# Tuning a minibinder against a Cytophagales DUF1735 protein

The target is a DUF1735 domain-containing protein from Cytophagales, and the sequence used here may be a single domain of it. Its binding site combines a tyrosine-bearing helix, a hydrophobic patch formed by a loop and nearby strands, and several polar and charged residues.

Target sequence: MKKHTYWIAVILITITSSCFENYEERYLFTDLRIEFQEAVVRNNAAGRDYPVLPLQPVGERGYQVNLFGGQLRAAENLAFRVDEEASTAVEGIHYSLPNDTYFQLEADSSFGEVVVEKLSFPSVQGQLILVLELIGNENIVASENHKRIGVRLN

Starting minibinder, 91 residues: QEDDIYAIFTIDIEDGEPSLNIRIYYKNRLYIFFQPLENFDDEEEKEEFDEIQEEVEEIIENTDKDDLEEIIKKIIELLEFFFFFFSFFFQ

The two are predicted to dock like this:
Amino acid sequence: MKKHTYWIAVILITITSSCFENYEERYLFTDLRIEFQEAVVRNNAAGRDYPVLPLQPVGERGYQVNLFGGQLRAAENLAFRVDEEASTAVEGIHYSLPNDTYFQLEADSSFGEVVVEKLSFPSVQGQLILVLELIGNENIVASENHKRIGVRLN
Amino acid sequence: QEDDIYAIFTIDIEDGEPSLNIRIYYKNRLYIFFQPLENFDDEEEKEEFDEIQEEVEEIIENTDKDDLEEIIKKIIELLEFFFFFFSFFFQ
Repeated sequence: MKKHTYWIAVILITITSSCFENYEERYLFTDLRIEFQEAVVRNNAAGRDYPVLPLQPVGERGYQVNLFGGQLRAAENLAFRVDEEASTAVEGIHYSLPNDTYFQLEADSSFGEVVVEKLSFPSVQGQLILVLELIGNENIVASENHKRIGVRLN
Repeated sequence: QEDDIYAIFTIDIEDGEPSLNIRIYYKNRLYIFFQPLENFDDEEEKEEFDEIQEEVEEIIENTDKDDLEEIIKKIIELLEFFFFFFSFFFQ
């Protein structure tokens, strides 16, 4: 009756006792990487390697960036870029970047944000999309899975 | 609530292989666990993933959320159980 439960419990206790301190690094990333949260929680658009997000209203919006593999000991500025080939939106007409192509990650935090300001503009035929790609720096690389998002401006 | 702990599960590609990635969010911290999936079979893996998800959610619910290190340890133990123990006994 309890023979199977006892054996399972013994196996679990043995595994946790012997593996606990030696296996932490097997399951956690050990290098610093960045990703867009919206790319984690949304499926990519058909034929693209990024999701297309819901319409951004006029004004500023922050798009969360996740840091994993550790935390910074001091604040750092990290780079991103606009993919001009994939984007149809034009800087200065449809959007602006209040912090240029950089964002800041604070010490002791896993989270930052890329800020995009959607400008007020007349109605436009066709899709206005701004495709953003994380870059990072020499010590912090973008995650290949979730480094790109498409910001919808209309 | 902002002080709550939660998890997100994805299948990502790590070093060219599919991987179960578990993101644990708490306050201003994020941890990502990964486990490569060598023999990914959507139907059998889905049942296993559902069970893992239920166990992770139970760990989060039943462990002091201010003891993040204990939550991490329990998640590692869970992954070791599912991917080491089951592989050993079901191959």

At the outset, the binder's third strand lies along target Tyr27, Leu28 and Phe29. Its first two strands reach target Glu35, Asn145 and His146, while its second helix rests against the target helix carrying Tyr23.

All structures and outcomes here come from computer prediction, with nothing measured in the lab. Each candidate is compared with the template, meaning the best design so far, and every substitution is in the binder.

## 1. F33M

Problem: What happens when F33M puts methionine in the third strand?

Solution: F33M is predicted to be strongly deleterious. Binder Phe33 rests against target Leu28, but with methionine the binder can no longer be placed reliably on the target. Both side chains are hydrophobic, so the ring's flat, rigid shape may be what matters.

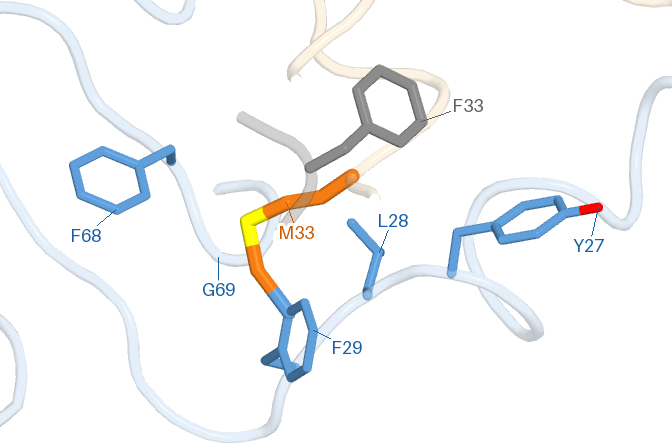
F33M near target Tyr27, Leu28, Phe29 and Phe68, with the old side chain in gray, the new one in orange and target residues in blue. Throughout, dashed lines are the polar contacts of just the one model drawn; the description keeps to bonds found in a majority of the models.

## 2. F9Y

Problem: Does the hydroxyl that F9Y adds to the first strand matter?

Solution: F9Y is predicted to be beneficial, and this candidate becomes the template. Neither residue makes a consistent target contact, so the effect is probably indirect. Elsewhere, binder Ile32 gains a backbone-to-backbone hydrogen bond with target Phe29, and binder Arg29 gains a hydrogen bond to target Gln71. Target Tyr27 now meets binder Phe33 and loses contact with binder Ile76.

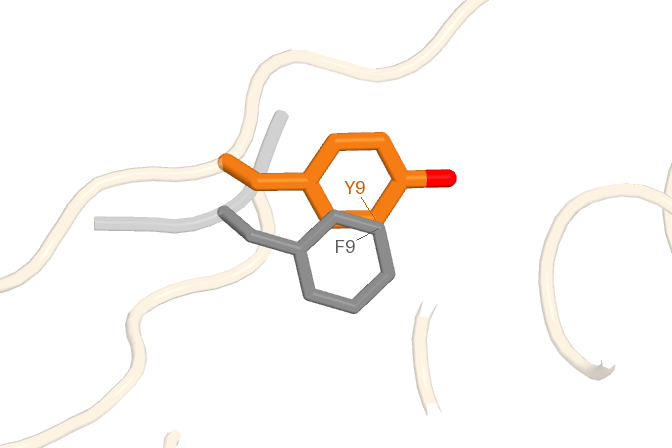
F9Y, with no target residue close enough to draw.

## 3. I13V and E80G

Problem: How does the design respond to I13V in the first strand and E80G in the second helix?

Solution: The pair is predicted to be deleterious. Binder position 13 keeps its backbone hydrogen bond to target Asn145. Binder Glu80 lies against target Phe20 and Tyr27, whereas glycine only grazes target Tyr23 and Tyr27. Binder Glu14 and Asp15 also come close to the like-charged target Glu144. Lost packing, a looser helix or repulsion could each contribute, and neither substitution is tested alone.

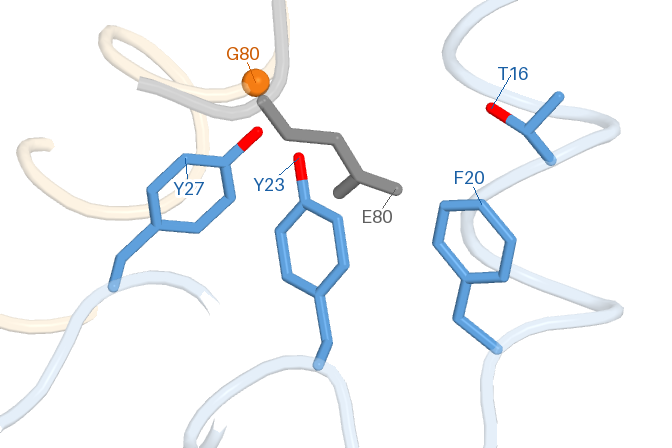
E80G near target Phe20, Tyr23 and Tyr27.

## 4. F33S and F83L

Problem: What follows from F33S in the third strand together with F83L in the second helix?

Solution: This candidate is predicted to be strongly deleterious. In the template, binder Phe33 contacts target Tyr27 and Leu28, and binder Phe83 contacts target Arg26. With both replaced, no dependable bound arrangement emerges. The F33M result makes the small, polar serine the likelier cause, though F83L may contribute.

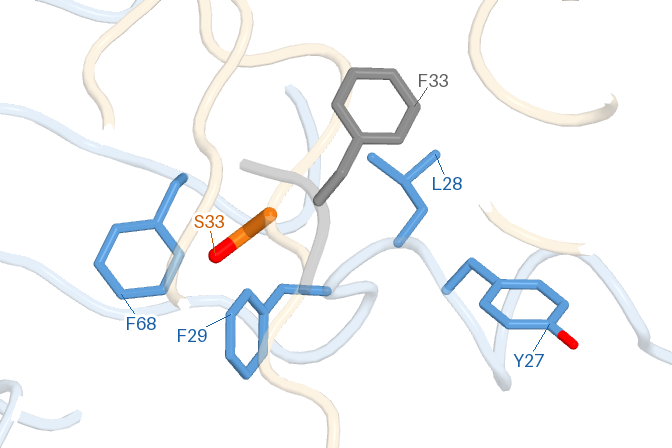
F33S, laid onto the template's pose, near target Tyr27, Leu28, Phe29 and Phe68.

## 5. R23K

Problem: R23K exchanges one positive residue for another in the second strand. What is the effect?

Solution: The exchange is predicted to be strongly deleterious. Like binder Arg23, lysine forms a salt bridge with target Glu35 and touches target Val40, yet the binder shifts. Hydrogen bonds from binder Glu14 to target Asn145 and from binder Arg29 to the target Asp108 backbone disappear, as does the contact between binder Phe33 and target Tyr27. Arginine's longer reach and broad charged group may hold an alignment that lysine cannot.

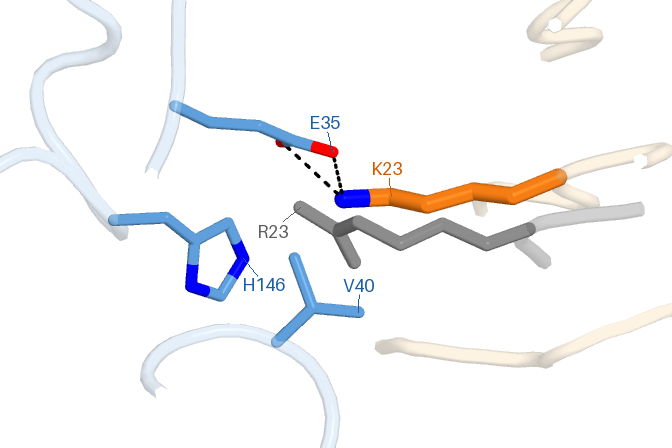
R23K near target Glu35, Val40 and His146.

## 6. I76L and F85Y

Problem: What do I76L and F85Y do in the second helix?

Solution: Together they are predicted to be neutral, so the template stays. Binder Ile76 touches target Glu24, and leucine extends this to target Tyr23 and Tyr27. Binder position 85 has no lasting contact with either residue. Losses elsewhere, including the hydrogen bond from binder Arg29 to target Gln71, may offset the added packing.

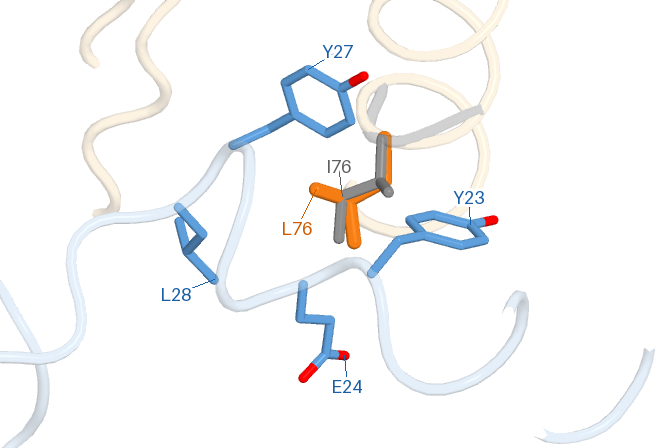
I76L near target Tyr23, Glu24, Tyr27 and Leu28.

## 7. N21Q

Problem: How does N21Q, which lengthens an amide side chain in the second strand, fare?

Solution: N21Q is predicted to be deleterious. Binder Asn21 brushes target Phe29, while glutamine brushes target His146 instead. The cost may arise farther away: binder Phe34 loses its packing against target Arg26 and Tyr27, and binder Arg29 loses its hydrogen bond to target Asp108.

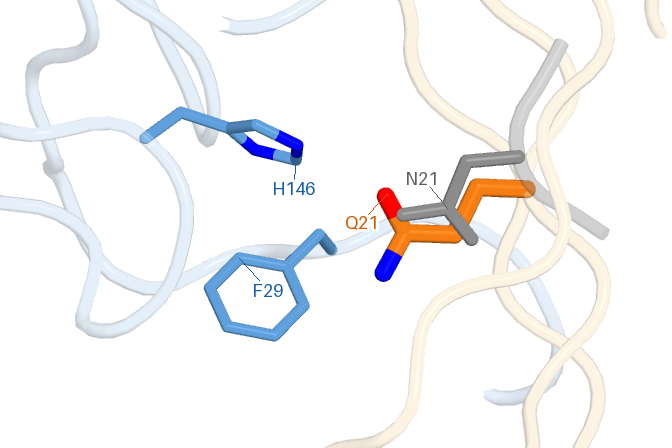
N21Q near target Phe29 and His146.

## 8. I13L

Problem: Does moving a side-chain branch with I13L make a difference?

Solution: The change is predicted to be neutral and is not kept. Binder position 13 bonds to target Asn145 through its backbone, which isoleucine, leucine and valine all manage. Meanwhile, target Tyr27 trades contact with binder Phe33 for contact with binder Ile76.

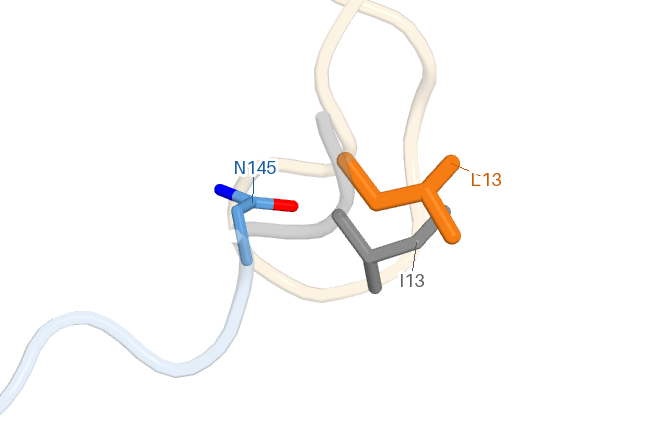
I13L beside target Asn145.

## 9. T10V

Problem: What happens when T10V swaps a hydroxyl for a methyl group in the first strand?

Solution: T10V is predicted to be strongly deleterious. Binder Thr10 only skims target Val40, and valine skims both that residue and target His146. Binder Asn28 loses packing against target Ser109, and binder Arg29 loses its hydrogen bond to target Asp108. These modest changes do not explain so large an effect.

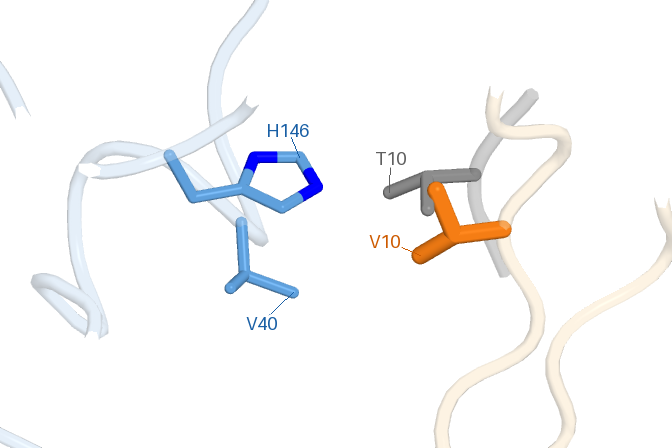
T10V near target Val40 and His146.

## 10. R29Y and F83V

Problem: How does R29Y in the third strand combine with F83V in the second helix?

Solution: The combination is predicted to be neutral, leaving the template unchanged. Tyrosine preserves binder Arg29's packing against target Gln71 but gives up its hydrogen bonds to target Gln71 and Asp108. At binder position 83, contact moves from target Arg26 to Tyr27. Either those hydrogen bonds are dispensable or the two substitutions offset each other.

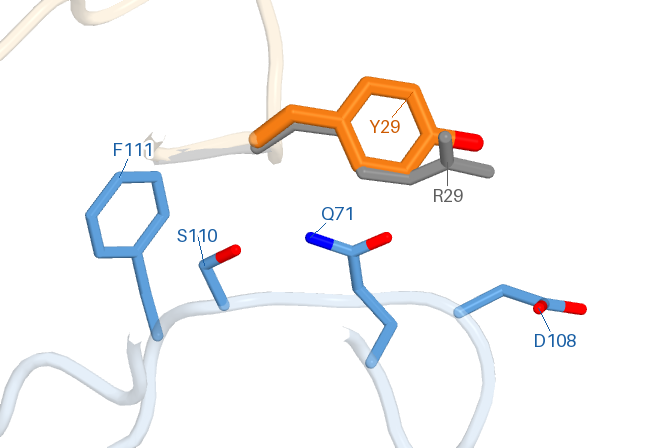
R29Y near target Gln71, Asp108, Ser110 and Phe111.

## 11. I32V and F83H

Problem: What comes of pairing I32V in the third strand with F83H in the second helix?

Solution: This pair is predicted to be beneficial and joins F9Y in the template. Binder Val32 retains isoleucine's backbone bond with target Phe29 and its packing against target Phe29 and Phe68, and binder Leu30 now reaches that same Phe68. Binder His83 gives up phenylalanine's contact with target Arg26 and lightly touches target Tyr27. The smaller valine may let the strand settle against the aromatic patch, but neither substitution can be credited alone.

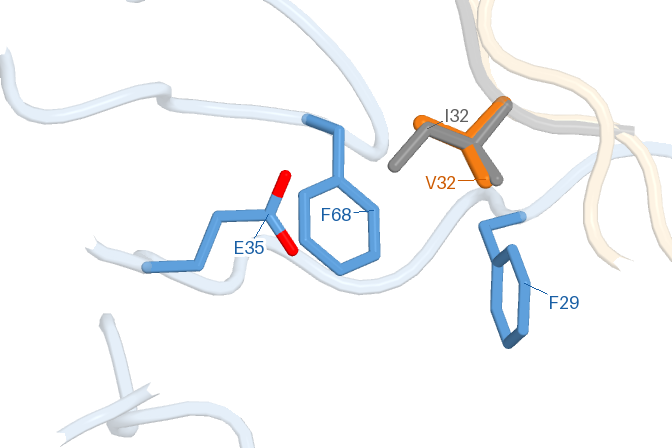
I32V near target Phe29, Glu35 and Phe68.

## 12. F34G

Problem: How does the third strand respond to F34G?

Solution: Glycine here is predicted to be strongly deleterious. Binder Phe34 spreads across target Arg26, Tyr27, Leu28 and Phe29. Glycine keeps the backbone hydrogen bond with target Tyr27 but none of that packing, and it also makes strands more flexible. Backbone pairing alone appears insufficient.

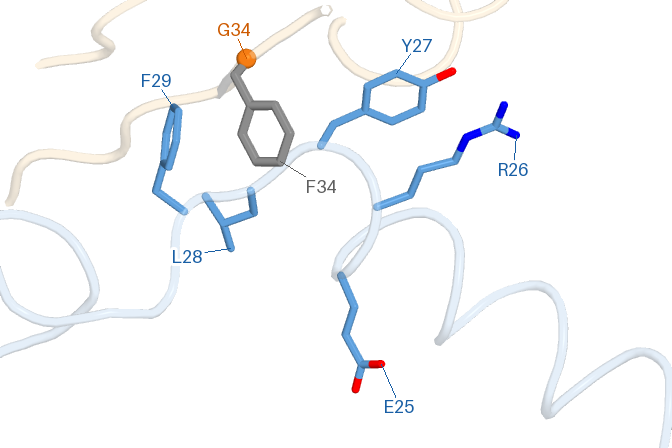
F34G near target Arg26, Tyr27, Leu28 and Phe29.

## 13. I76L and F85Y

Problem: What do I76L and F85Y do on the updated template?

Solution: Once more they are predicted to be neutral, and neither is adopted. Binder Leu76 adds target Tyr27 to isoleucine's contacts with target Tyr23 and Glu24. Binder Tyr85 reaches target His4, where phenylalanine has no regular partner, and binder Glu80 gains a salt bridge with target Arg26. Extra contacts evidently need not improve predicted binding.

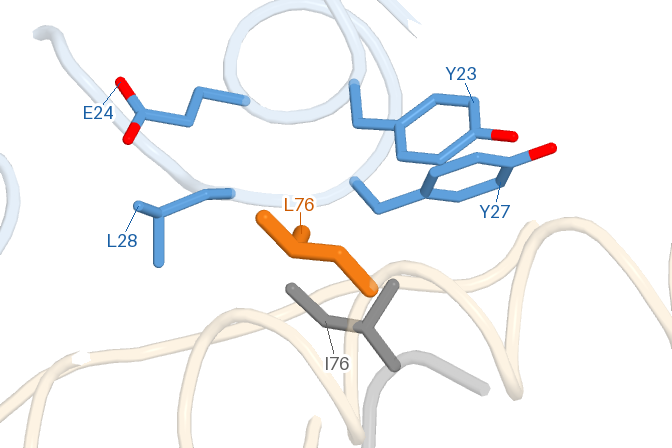
I76L beside target Tyr23, Glu24, Tyr27 and Leu28.

## 14. F33R

Problem: What happens when F33R brings a positive charge to the third strand?

Solution: F33R is predicted to be strongly deleterious. Binder Phe33 sits against target Tyr27 and Leu28, whereas arginine leaves the binder's placement uncertain. Methionine, serine and arginine differ widely, but all lack an aromatic ring, which suggests that this hydrophobic spot favors one.

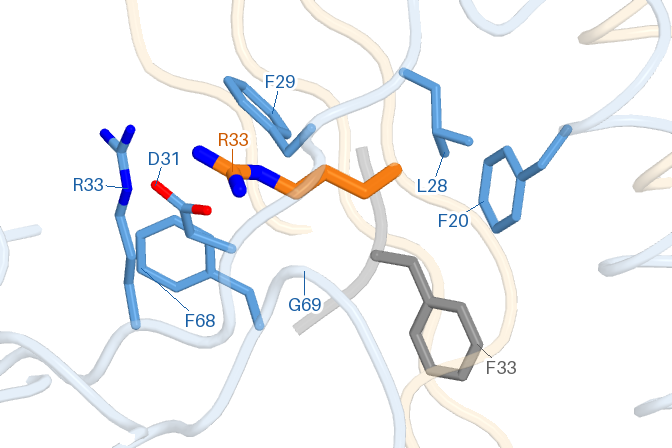
F33R near target Leu28, Phe29, Asp31, Arg33 and Phe68.

## 15. F84I

Problem: Does F84I, an aromatic-to-aliphatic change in the second helix, have an effect?

Solution: It is predicted to be neutral, and the template stands. Binder Phe84 has no persistent target contact, and isoleucine merely grazes target Thr14. There seems to be little to gain or lose here.

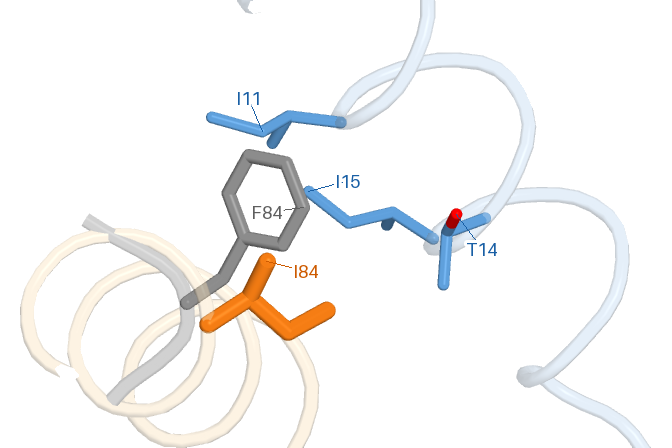
F84I near target Ile11, Thr14 and Ile15.

## 16. N21I

Problem: How does a hydrophobic side chain, introduced by N21I, suit the second strand?

Solution: Isoleucine is predicted to be deleterious. Like binder Asn21, it makes only glancing contact with target Phe29, and binder Glu14 stops packing against that ring. Since glutamine is also disfavored, asparagine's compact polar shape may matter, although the contacts do not establish why.

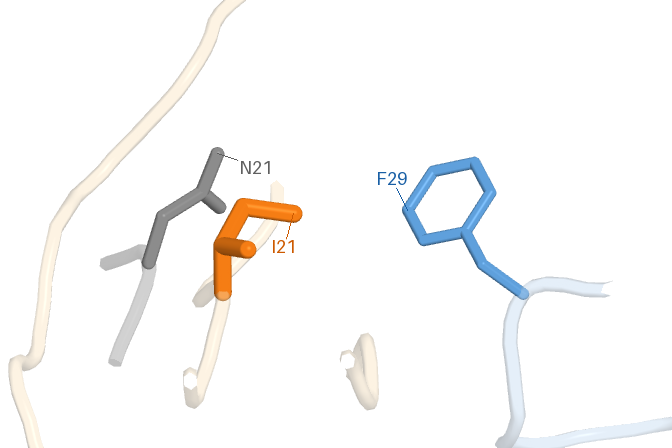
N21I beside target Phe29.

## 17. S19I and I76L

Problem: What results when S19I in the second strand accompanies I76L?

Solution: This candidate is predicted to be neutral and is set aside. Binder Ser19 has no steady partner, while isoleucine just reaches target Phe29, which loses its contact with binder Glu14. Binder Leu76 again adds packing against target Tyr23's neighbor in the helix, Tyr27, and again no predicted advantage follows.

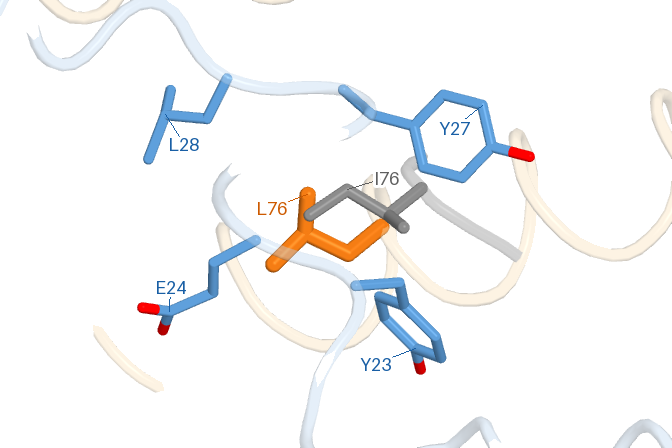
I76L with target Tyr23, Glu24, Tyr27 and Leu28.

## The resulting design

The best design is candidate 11, which carries F9Y, I32V and F83H. It is predicted to bind better than the starting design, and its interface is modelled with confidence.

Final sequence: QEDDIYAIYTIDIEDGEPSLNIRIYYKNRLYVFFQPLENFDDEEEKEEFDEIQEEVEEIIENTDKDDLEEIIKKIIELLEFFHFFFSFFFQ

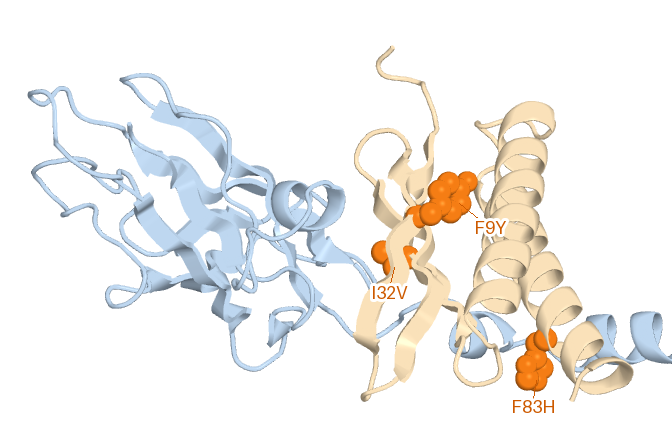
The final complex, with the target in pale blue, the binder in pale orange and side chains that differ from the start as orange spheres.

## What this target wants

The predictions favor a binder strand that pairs its backbone with target Tyr27 and Phe29 and covers the surrounding hydrophobic surface. Binder positions 33 and 34 do best with phenylalanine among the residues tried. Beside them, binder Leu30 and Val32 supply aliphatic side chains for the patch formed by target Phe29, Phe68 and Phe111.

Around this core, the predictions favor arginine over lysine at binder position 23, facing target Glu35. The best design also keeps polar links from binder Asp12 to target His146, binder Glu14 to target Arg33, binder Tyr25 to target Gln37 and binder Asn28 to target Asp108 and Ser110, though no substitution tests these. Tyrosine is preferred at binder position 9, while binder Val32 and His83 are supported only as a pair.

In the binder's second helix, Ile76, Leu79 and Glu80 cover the target helix bearing Tyr23 and Tyr27, and added contacts there bring no predicted gain. Glycine at binder position 80 is suspect, although it is never tried alone. Above all, the predictions argue against removing the rings at binder positions 33 and 34, and against assuming that lightly contacting residues such as binder Thr10 and Asn21 are free to change.